# Substitutions in a minibinder for a Kitasatospora DUF7373 protein

This site mixes greasy side chains with charged ones across strands, helices and loops. The chemical problem is to shield the greasy surface from water without leaving polar groups buried and unpaired. The target is a DUF7373 domain-containing protein from Kitasatospora, possibly just one domain of it, and the binder has 70 residues. All structures and binding outcomes here come from computed models, not measurements.

Target sequence: MHRLLAGPVGAQHPASGVLDLDGAVNAVLGKGTPAAEAELRDQLSQQGFVVGAGLSWTAADGSRSSTLLMRFSAETGAGNTADRLAGDLRNAHPDTVFTDPGDLSTGAVSGTPDEHGNACVVLVAPHGDAVVLVSYFAPTPDKAAAVSLLHRQLQGLPTPGLPW

Starting binder: QEIEVVFASGEDLSEEEKRELAQLFKHQIAAIAGMDDPELKREAERRALEAVSDDPELERMVREALGLPQ

The predicted pose of the binder on its target:
């Protein structure tokens, strides 16, 4: 069982740069096993991963937020990838996984607190030819803040099918 | 207090991939620094430009996407 979708926790904070395939794998998994990394790398390659970008910040109150956008060559590849990552969340965090049909998101409380004791809520959603992941770190899991972060990111994106 | 903004650096990207990256920066910055924290938005923009400053074509596309002067 992969303990995946920790988001940019520990060695991945803050996430940076244009993501090539290896960068995207690391942004999604953090420190995954070699087998988990190879499997996700193959999935992203097969689904037409093109480029990604990550952005992380710490607010004045000490909470940490991140967004990760991954563009794919086609909407089908993005959708399949979002479905795979949602399944990974269900498998890794069955006691905390939740969904929202309105934005097609799946989220969970990520297992291990960070080095400051913060819990993480992670969400993944498809959007056209992109996949959006967000993470929100706080002393207790804050689903509402994580959902708000996802909604802000989704609202900023072009309607699926329209040019970026 | 520390506010950390993570920035992308240029890679050997095609012209189309550079345009796509510039649009990703635009949407990420707009969504997280919008009207609630204009200082964070300006800092994120400044750092994004620093991250791509060694690639003039990418820098131009990022400035255009962010609505900043050339």
């Amino acid at each position: 069982m992969h303990r995946l979708l920790a988001g940019p926790v520990g060695a991945q904070h803050p996430a940076s740069g244009v993501l090539d395939l290896d960068g995207a794998v690391n942004a999604v998994l953090g420190k995954g096993t070699p087998a988990a990394e190879a499997e996700l790398r193959d999935q992203l390659s097969q689904q037409g991963f093109v480029v990604g970008a990550g952005l992380s910040w710490t607010a004045a109150d000490g909470s940490r937020s991140s967004t990760l956008l991954m563009r794919f060559s086609a909407e089908t590849g993005a959708g399949n990838t979002a479905d795979r990552l949602a399944g990974d969340l269900r498998n890794a965090h069955p006691d905390t996984v939740f969904t929202d049909p309105g934005d097609l998101s799946t989220g969970a409380v990520s297992g291990t607190p960070d080095e400051h004791g913060n819990a993480c809520v992670v969400l993944v959603a498809p959007h056209g030819d992109a996949v959006v992941l967000v993470s929100y770190f706080a002393p207790t899991p804050d689903k509402a803040a994580a959902v708000s972060l996802l909604h802000r990111q989704l609202q900023g994106l072009p309607t699926p099918g329209l040019p970026w | 207090q520390e506010i950390e903004v993570v920035f992308a650096s240029g890679e050997d990207l095609s012209e189309e991939e550079k345009r796509e990256l510039a649009q990703l920066f635009k949407h990420q910055i707009a969504a997280i620094a919008g009207m609630d924290d204009p200082e964070l938005k300006r800092e994120a923009e400044r750092r994004a430009l620093e991250a791509v400053s060694d690639d003039p074509e990418l820098e131009r596309m990022v400035r255009e996407a962010l609505g900043l002067p050339q």

Each step alters the working design, meaning the best binder so far.

## Asp36 to Thr

What is the expected effect of Asp36 to Thr? Binding is likely much impaired. This binder loop residue has no steady target contact, yet the variant has no reliable bound position. The contacts do not explain the loss.

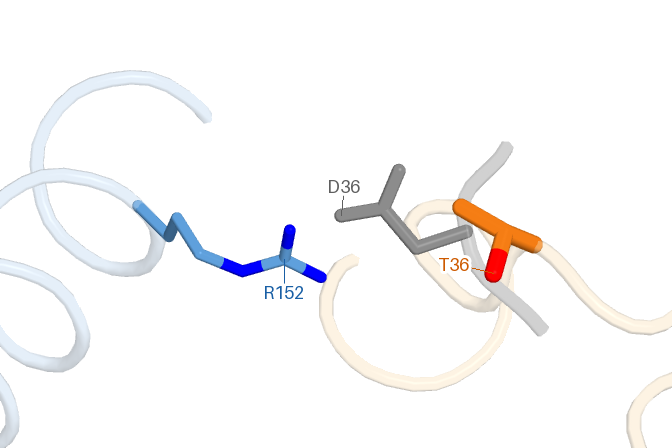
Asp36 to Thr overlaid on the earlier pose near target Arg152, with the old side chain gray, the new orange and the target blue. The close-ups each come from a single predicted structure, whose polar contacts are dashed; the discussion ignores those that don't recur across predictions.

## Ile3 to Val

Where does Ile3 to Val stand against the working design? It is predicted to be ahead, and is carried forward. In the binder's first strand, Ile makes no lasting contact, whereas Val grazes target Leu55, Ser56 and Trp57. Binder Phe7 also gains packing on target Gly17. The shorter side chain may let the strand settle closer.

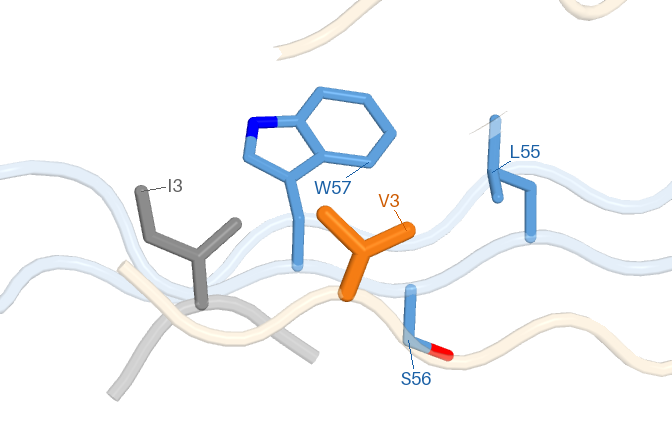
Ile3 to Val beside target Leu55, Ser56 and Trp57, with the old binder overlaid on the new pose.

## Glu17 to Asn

Does Glu17 to Asn gain binding? No, a large loss is predicted. Glu, in the binder's first helix, packs on target Val50; with Asn, no convincing complex forms. Asn is shorter and less suited to helices, and either could matter.

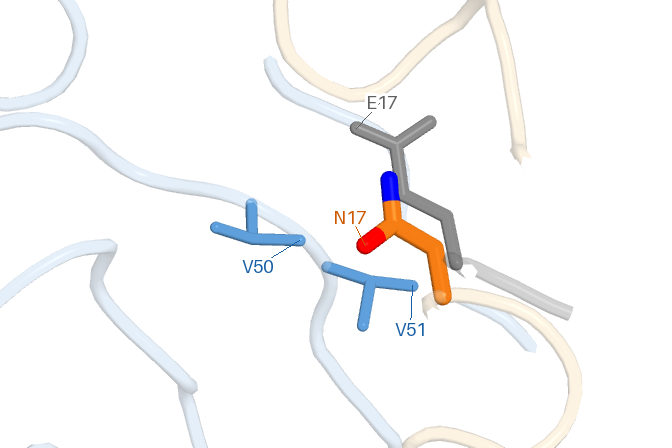
Glu17 to Asn near target Val50 and Val51.

## Phe25 to Leu, Ala31 to Ile, Gly34 to Asp

What should we expect from Phe25 to Leu, Ala31 to Ile and Gly34 to Asp? Binding is likely much improved, and this becomes the working design. All three lie in the first helix. Ala31 packs on target Gln153 and makes a backbone hydrogen bond to target Arg152. Ile loses that bond but extends the packing to target Trp57 and Leu149, plausibly covering more greasy surface. Leu25 gives up Phe's contact with target Ala53, while position 34 still only brushes Arg152.

Elsewhere, binder Val5 gains a backbone hydrogen bond with target Gly17, binder Phe7 packs on target Val18, and binder Glu20 forms a salt bridge with target Arg71. No single substitution can claim the credit.

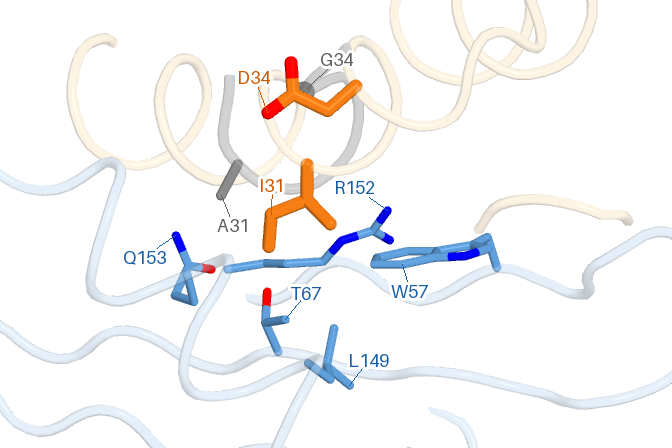
Ala31 to Ile and Gly34 to Asp with target Trp57, Leu149, Arg152 and Gln153.

## Leu40 to Val

How does Leu40 to Val compare? It falls far behind in predicted binding. Both side chains pack on target Trp57 from the second helix, but binder Val5, Phe7 and Ile31 each lose a contact. The shorter, less helix-friendly Val may support the surrounding structure poorly.

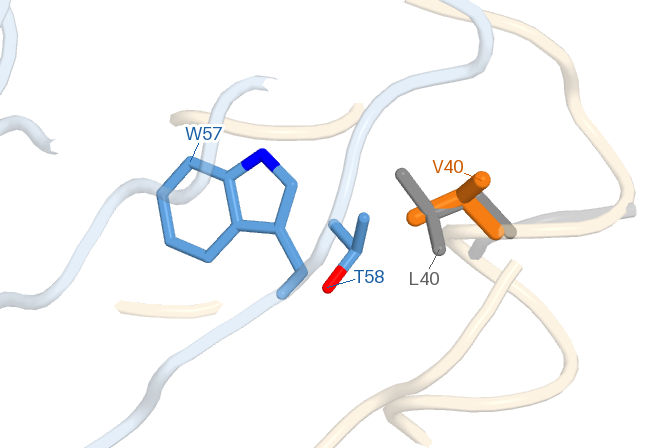
Leu40 to Val beside target Trp57 and Thr58.

## Ala8 to Ser

Is Ala8 to Ser a gain for binding? No, it is expected to lose heavily. Ala, in the first strand, packs on target Leu19 and pairs its backbone with target Gly52. Ser makes only glancing contacts, and backbone bonds from binder Val5 and Phe7 disappear. A hydroxyl seems ill suited to this nonpolar contact.

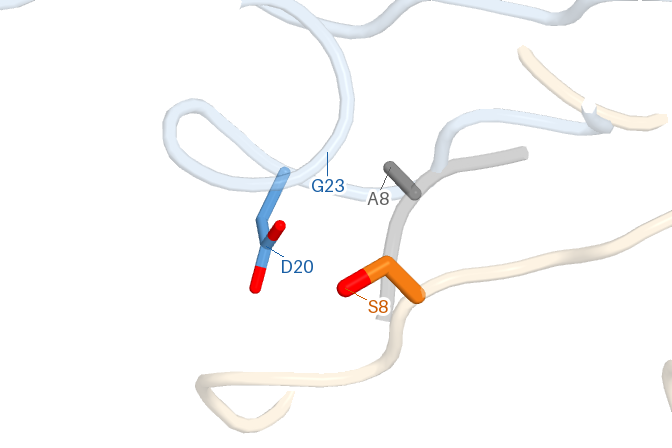
Ala8 to Ser near target Asp20 and Gly23, with the old binder overlaid on the new pose.

## Glu17 to Tyr, Gln23 to Val, Ile31 to Phe

What is the outlook for Glu17 to Tyr, Gln23 to Val and Ile31 to Phe? Binding is likely far weaker. These first-helix positions meet the target at Val50 and Val51, lightly at Trp164, and around Trp57, respectively. The variant finds no dependable placement. The rings may crowd the interface, but the effects cannot be separated.

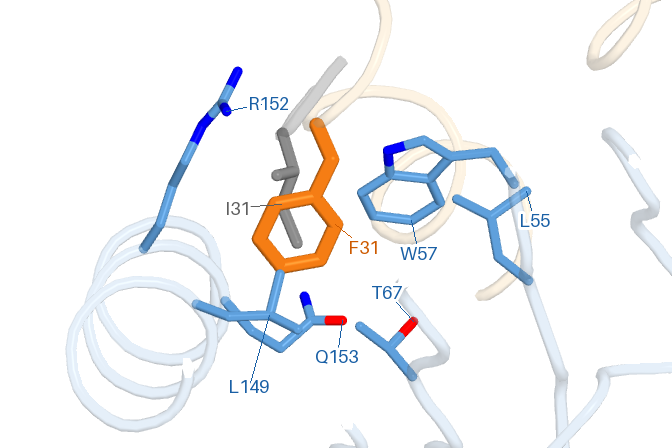
Ile31 to Phe among target Trp57, Leu149, Arg152 and Gln153.

## Ala8 to Glu

Where does Ala8 to Glu place the binder? Its predicted binding is far behind. Ala's packing and backbone pairing give way to a negative charge near target Asp20, and the same neighboring strand bonds vanish as with Ser. Repulsion may contribute, but both results suggest a need for something small and nonpolar.

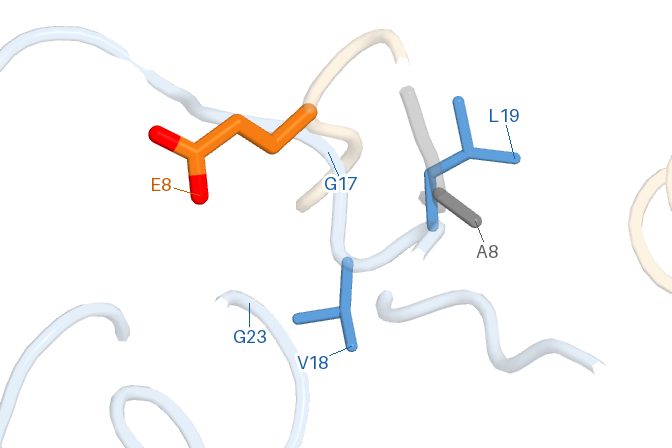
Ala8 to Glu near target Val18, Leu19 and Gly23, with the old binder overlaid on the new pose.

## Val3 to Thr

Should Val3 to Thr count as a gain? No, the predicted loss is large. Val lightly touches target Leu55 through Trp57, while Thr leaves the complex without a credible pose. Their shapes are similar, so this strand position probably prefers a methyl to a hydroxyl.

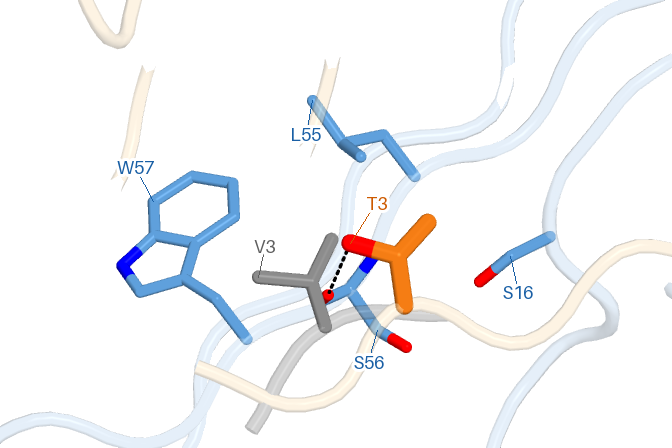
Val3 to Thr near target Ser16, Leu55, Ser56 and Trp57.

## Val6 to Pro

What effect is expected from Val6 to Pro? Binding is likely greatly impaired. Val packs on target Val9, Leu19 and Gly54 and pairs its backbone with Gly54; Pro keeps only Leu19. The binder shifts, gaining some helix contacts but losing backbone bonds from its Glu2, Glu4 and Val5. Proline lacks an amide hydrogen and probably disrupts strand pairing.

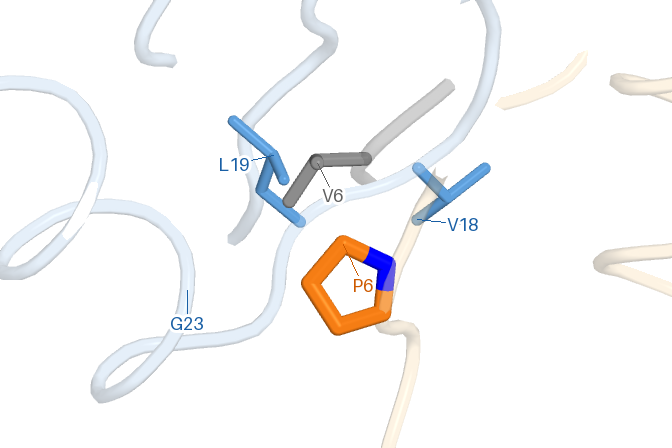
Val6 to Pro near target Val18 and Leu19, with the old binder overlaid on the new pose.

## Val3 to Ala, Glu17 to Leu, Ile32 to Met

How do Val3 to Ala, Glu17 to Leu and Ile32 to Met fare? They are predicted to trail far behind. Ala3 loses its light target contact, and Leu17 keeps target Val51 but not Val50. In the first helix, Met32 adds target Pro14 and Leu55 to Ile's contact with Trp57. However, the binder moves and loses the same three backbone bonds, which the new packing apparently cannot offset.

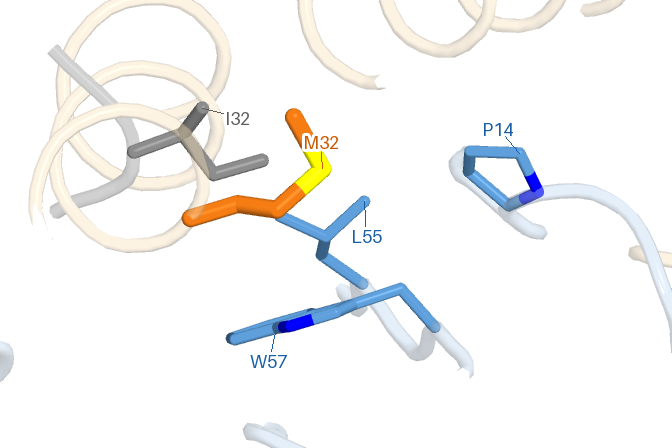
Ile32 to Met beside target Pro14, Leu55 and Trp57.

## Val6 to Glu, Glu17 to Ser, Leu40 to Phe

Do Val6 to Glu, Glu17 to Ser and Leu40 to Phe gain binding? No, a steep drop is predicted. The original residues pack on target Leu19, Val50 and Trp57, respectively, while the variant has no trustworthy pose. Putting a charge in the strand's greasy contact is one possible cause among three.

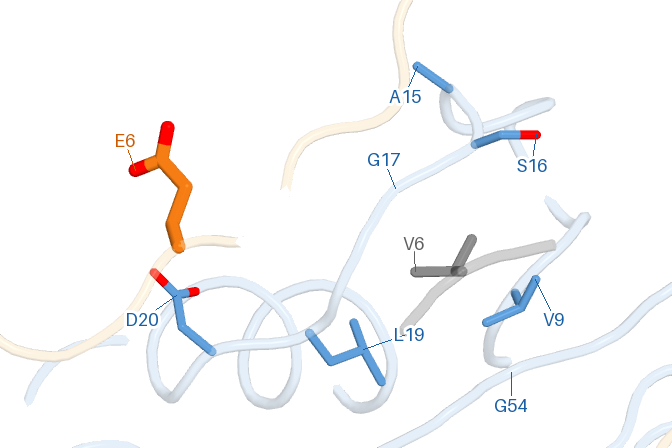
Val6 to Glu overlaid on the earlier pose near target Val9, Leu19, Asp20 and Gly54.

## Glu4 to Tyr, Glu17 to Asp, Arg47 to Leu

What is expected of Glu4 to Tyr, Glu17 to Asp and Arg47 to Leu? Binding is likely much reduced. Tyr4 keeps the strand's contacts with target His13 and Ser56, adding a hydrogen bond to His13. But Asp17 hardly reaches target Val50 and Val51, second-helix Leu47 loses Arg's hydrogen bond to target Ser16, and binder Val5 loses its backbone bond. Together, these losses may outweigh the addition.

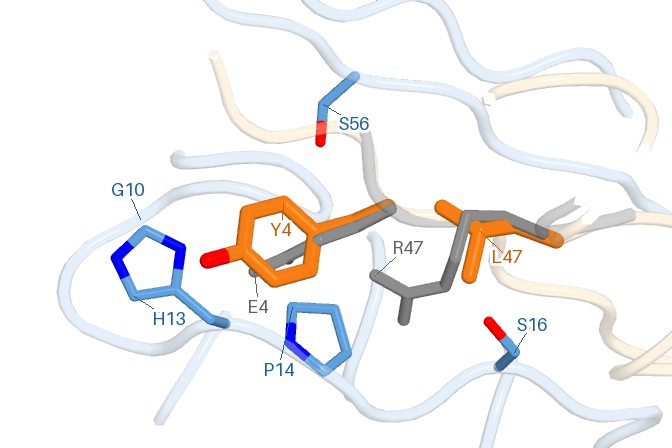
Glu4 to Tyr and Arg47 to Leu near target His13, Ser16 and Ser56.

## Glu4 to Phe, Glu20 to Gln, Leu40 to Phe

Where do Glu4 to Phe, Glu20 to Gln and Leu40 to Phe leave the binder? The prediction puts it far behind. Phe4 trades target His13 for Ala11 and Pro14, and Phe40 still packs on target Trp57. First-helix Gln20 touches target Arg71 but cannot form a salt bridge. That may contribute, although binder Val5, Glu17 and Ile31 also lose contacts.

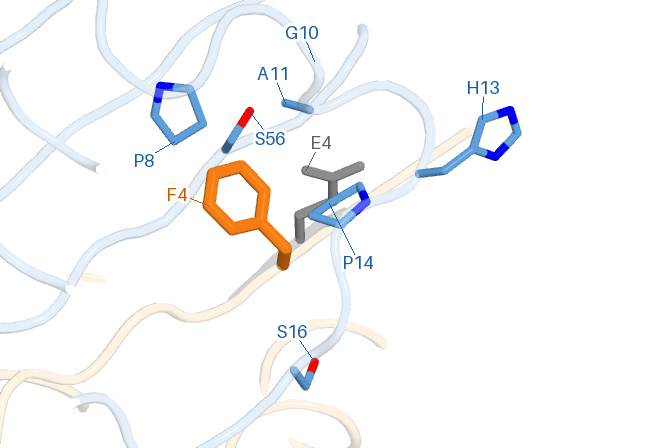
Glu4 to Phe near target Ala11, His13, Pro14 and Ser56.

## Leu13 to Ile, Gln28 to Trp, Ala51 to Asn

Are Leu13 to Ile, Gln28 to Trp and Ala51 to Asn a gain together? No, modelled binding drops sharply, with no reliable complex. Binder Leu13, in a loop, and Ala51, in the second helix, only skim the target around Val18. First-helix Gln28 hydrogen-bonds to the target's Ala53 backbone and Thr67. Bulky Trp is unlikely to reproduce that network, though it is not tested alone.

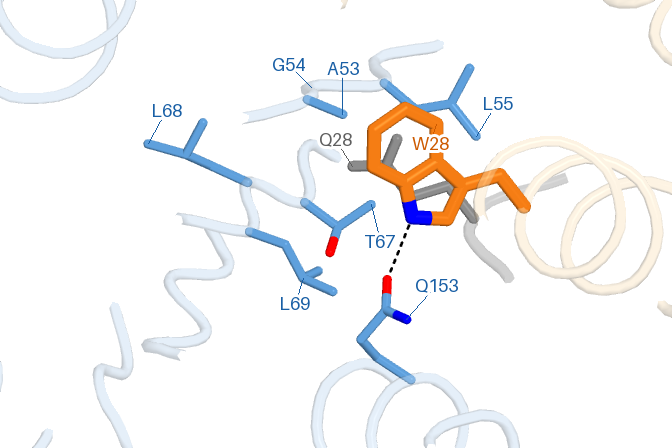
Gln28 to Trp among target Ala53, Leu55, Thr67 and Leu69.

## Phe7 to His, Glu20 to Leu

What outcome is expected for Phe7 to His and Glu20 to Leu? Binding is likely far poorer. Strand residue Phe7 packs on target Val18 and Ala53 and pairs its backbone with target Gly17 and Leu19; the more polar His merely grazes that region. Leu20 touches target Arg71 without Glu's salt bridge. Either loss could be responsible.

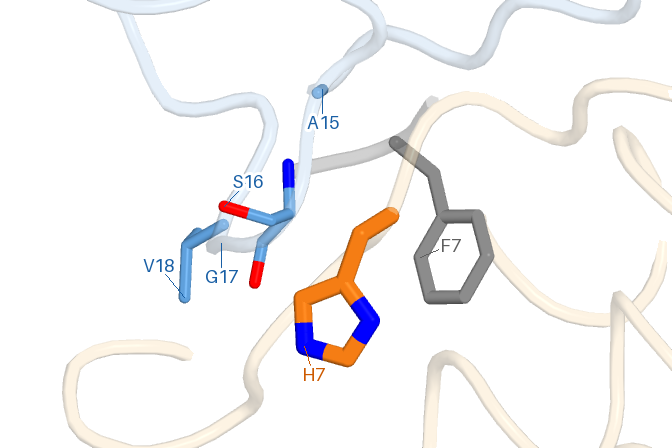
Phe7 to His near target Ser16, Gly17 and Val18, with the old binder overlaid on the new pose.

## Glu17 to Gln, Asp34 to Ser

How do Glu17 to Gln and Asp34 to Ser compare with the working design? They are predicted to come out ahead, and are kept. Gln17 preserves packing on target Val50 and Val51, and Ser34, like Asp, just brushes target Arg152. Binder Val6 loses packing on target Gly54. Two negative charges go, but the contacts explain neither the gain nor which substitution provides it.

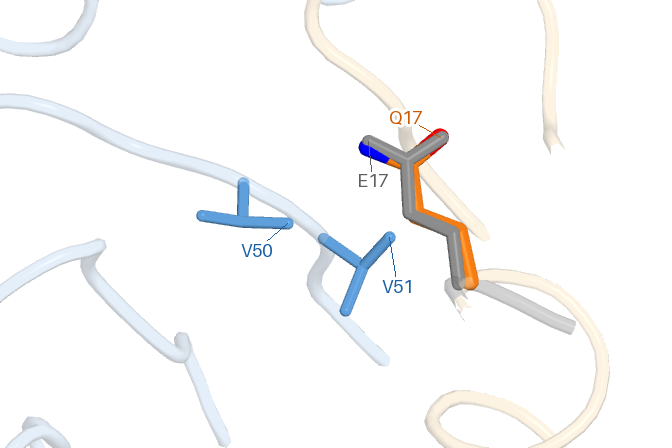
Glu17 to Gln beside target Val50 and Val51.

## What this target wants from a binder

The best design carries Ile3 to Val, Glu17 to Gln, Phe25 to Leu, Ala31 to Ile and Gly34 to Ser. It is predicted to bind far better than the start, with a confidently modelled interface.

Final binder: QEVEVVFASGEDLSEEQKRELAQLLKHQIAIIASMDDPELKREAERRALEAVSDDPELERMVREALGLPQ

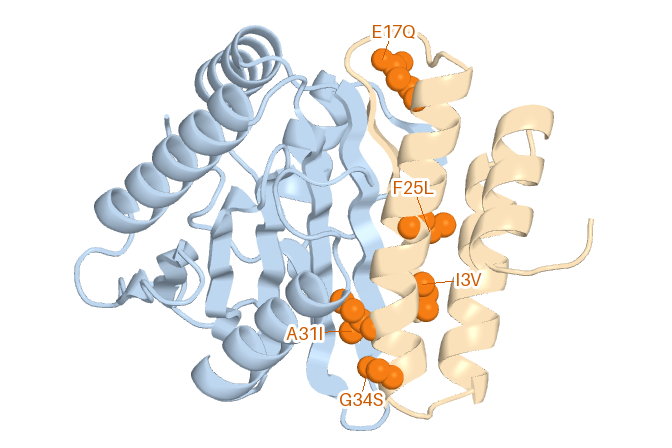
The final complex, with the target pale blue, the binder pale orange and side chains that differ from the start as orange spheres.

The predictions favor a binder strand that pairs with two stretches of target backbone. Binder positions 2, 4, 6, 8 and 10 bond along target Thr58 to Val50, while binder Phe7 bonds to target Gly17 and Leu19. This strand does best with nonpolar side chains: Val at 3 and 6, Phe at 7 and small Ala at 8.

On the binder's helices, the models favor Leu24 against target Leu69 and Trp164, and Ile31, Ile32 and Leu40 around target Trp57. Polar anchors complete the interface: binder Glu20 pairs with target Arg71, binder His27 with target Gln153 and Gly156, and binder Gln28 with target Ala53 and Thr67. Binder position 17 suits Gln or Glu, long enough to lie against target Val50 and Val51.

The predictions argue against proline at binder position 6, polar groups at 3 or 8, Asn at 17, Thr at 36 and Val at 40. Added aromatic rings and loss of the Glu20 charge also fare poorly, though only in combinations, so those warnings are less certain.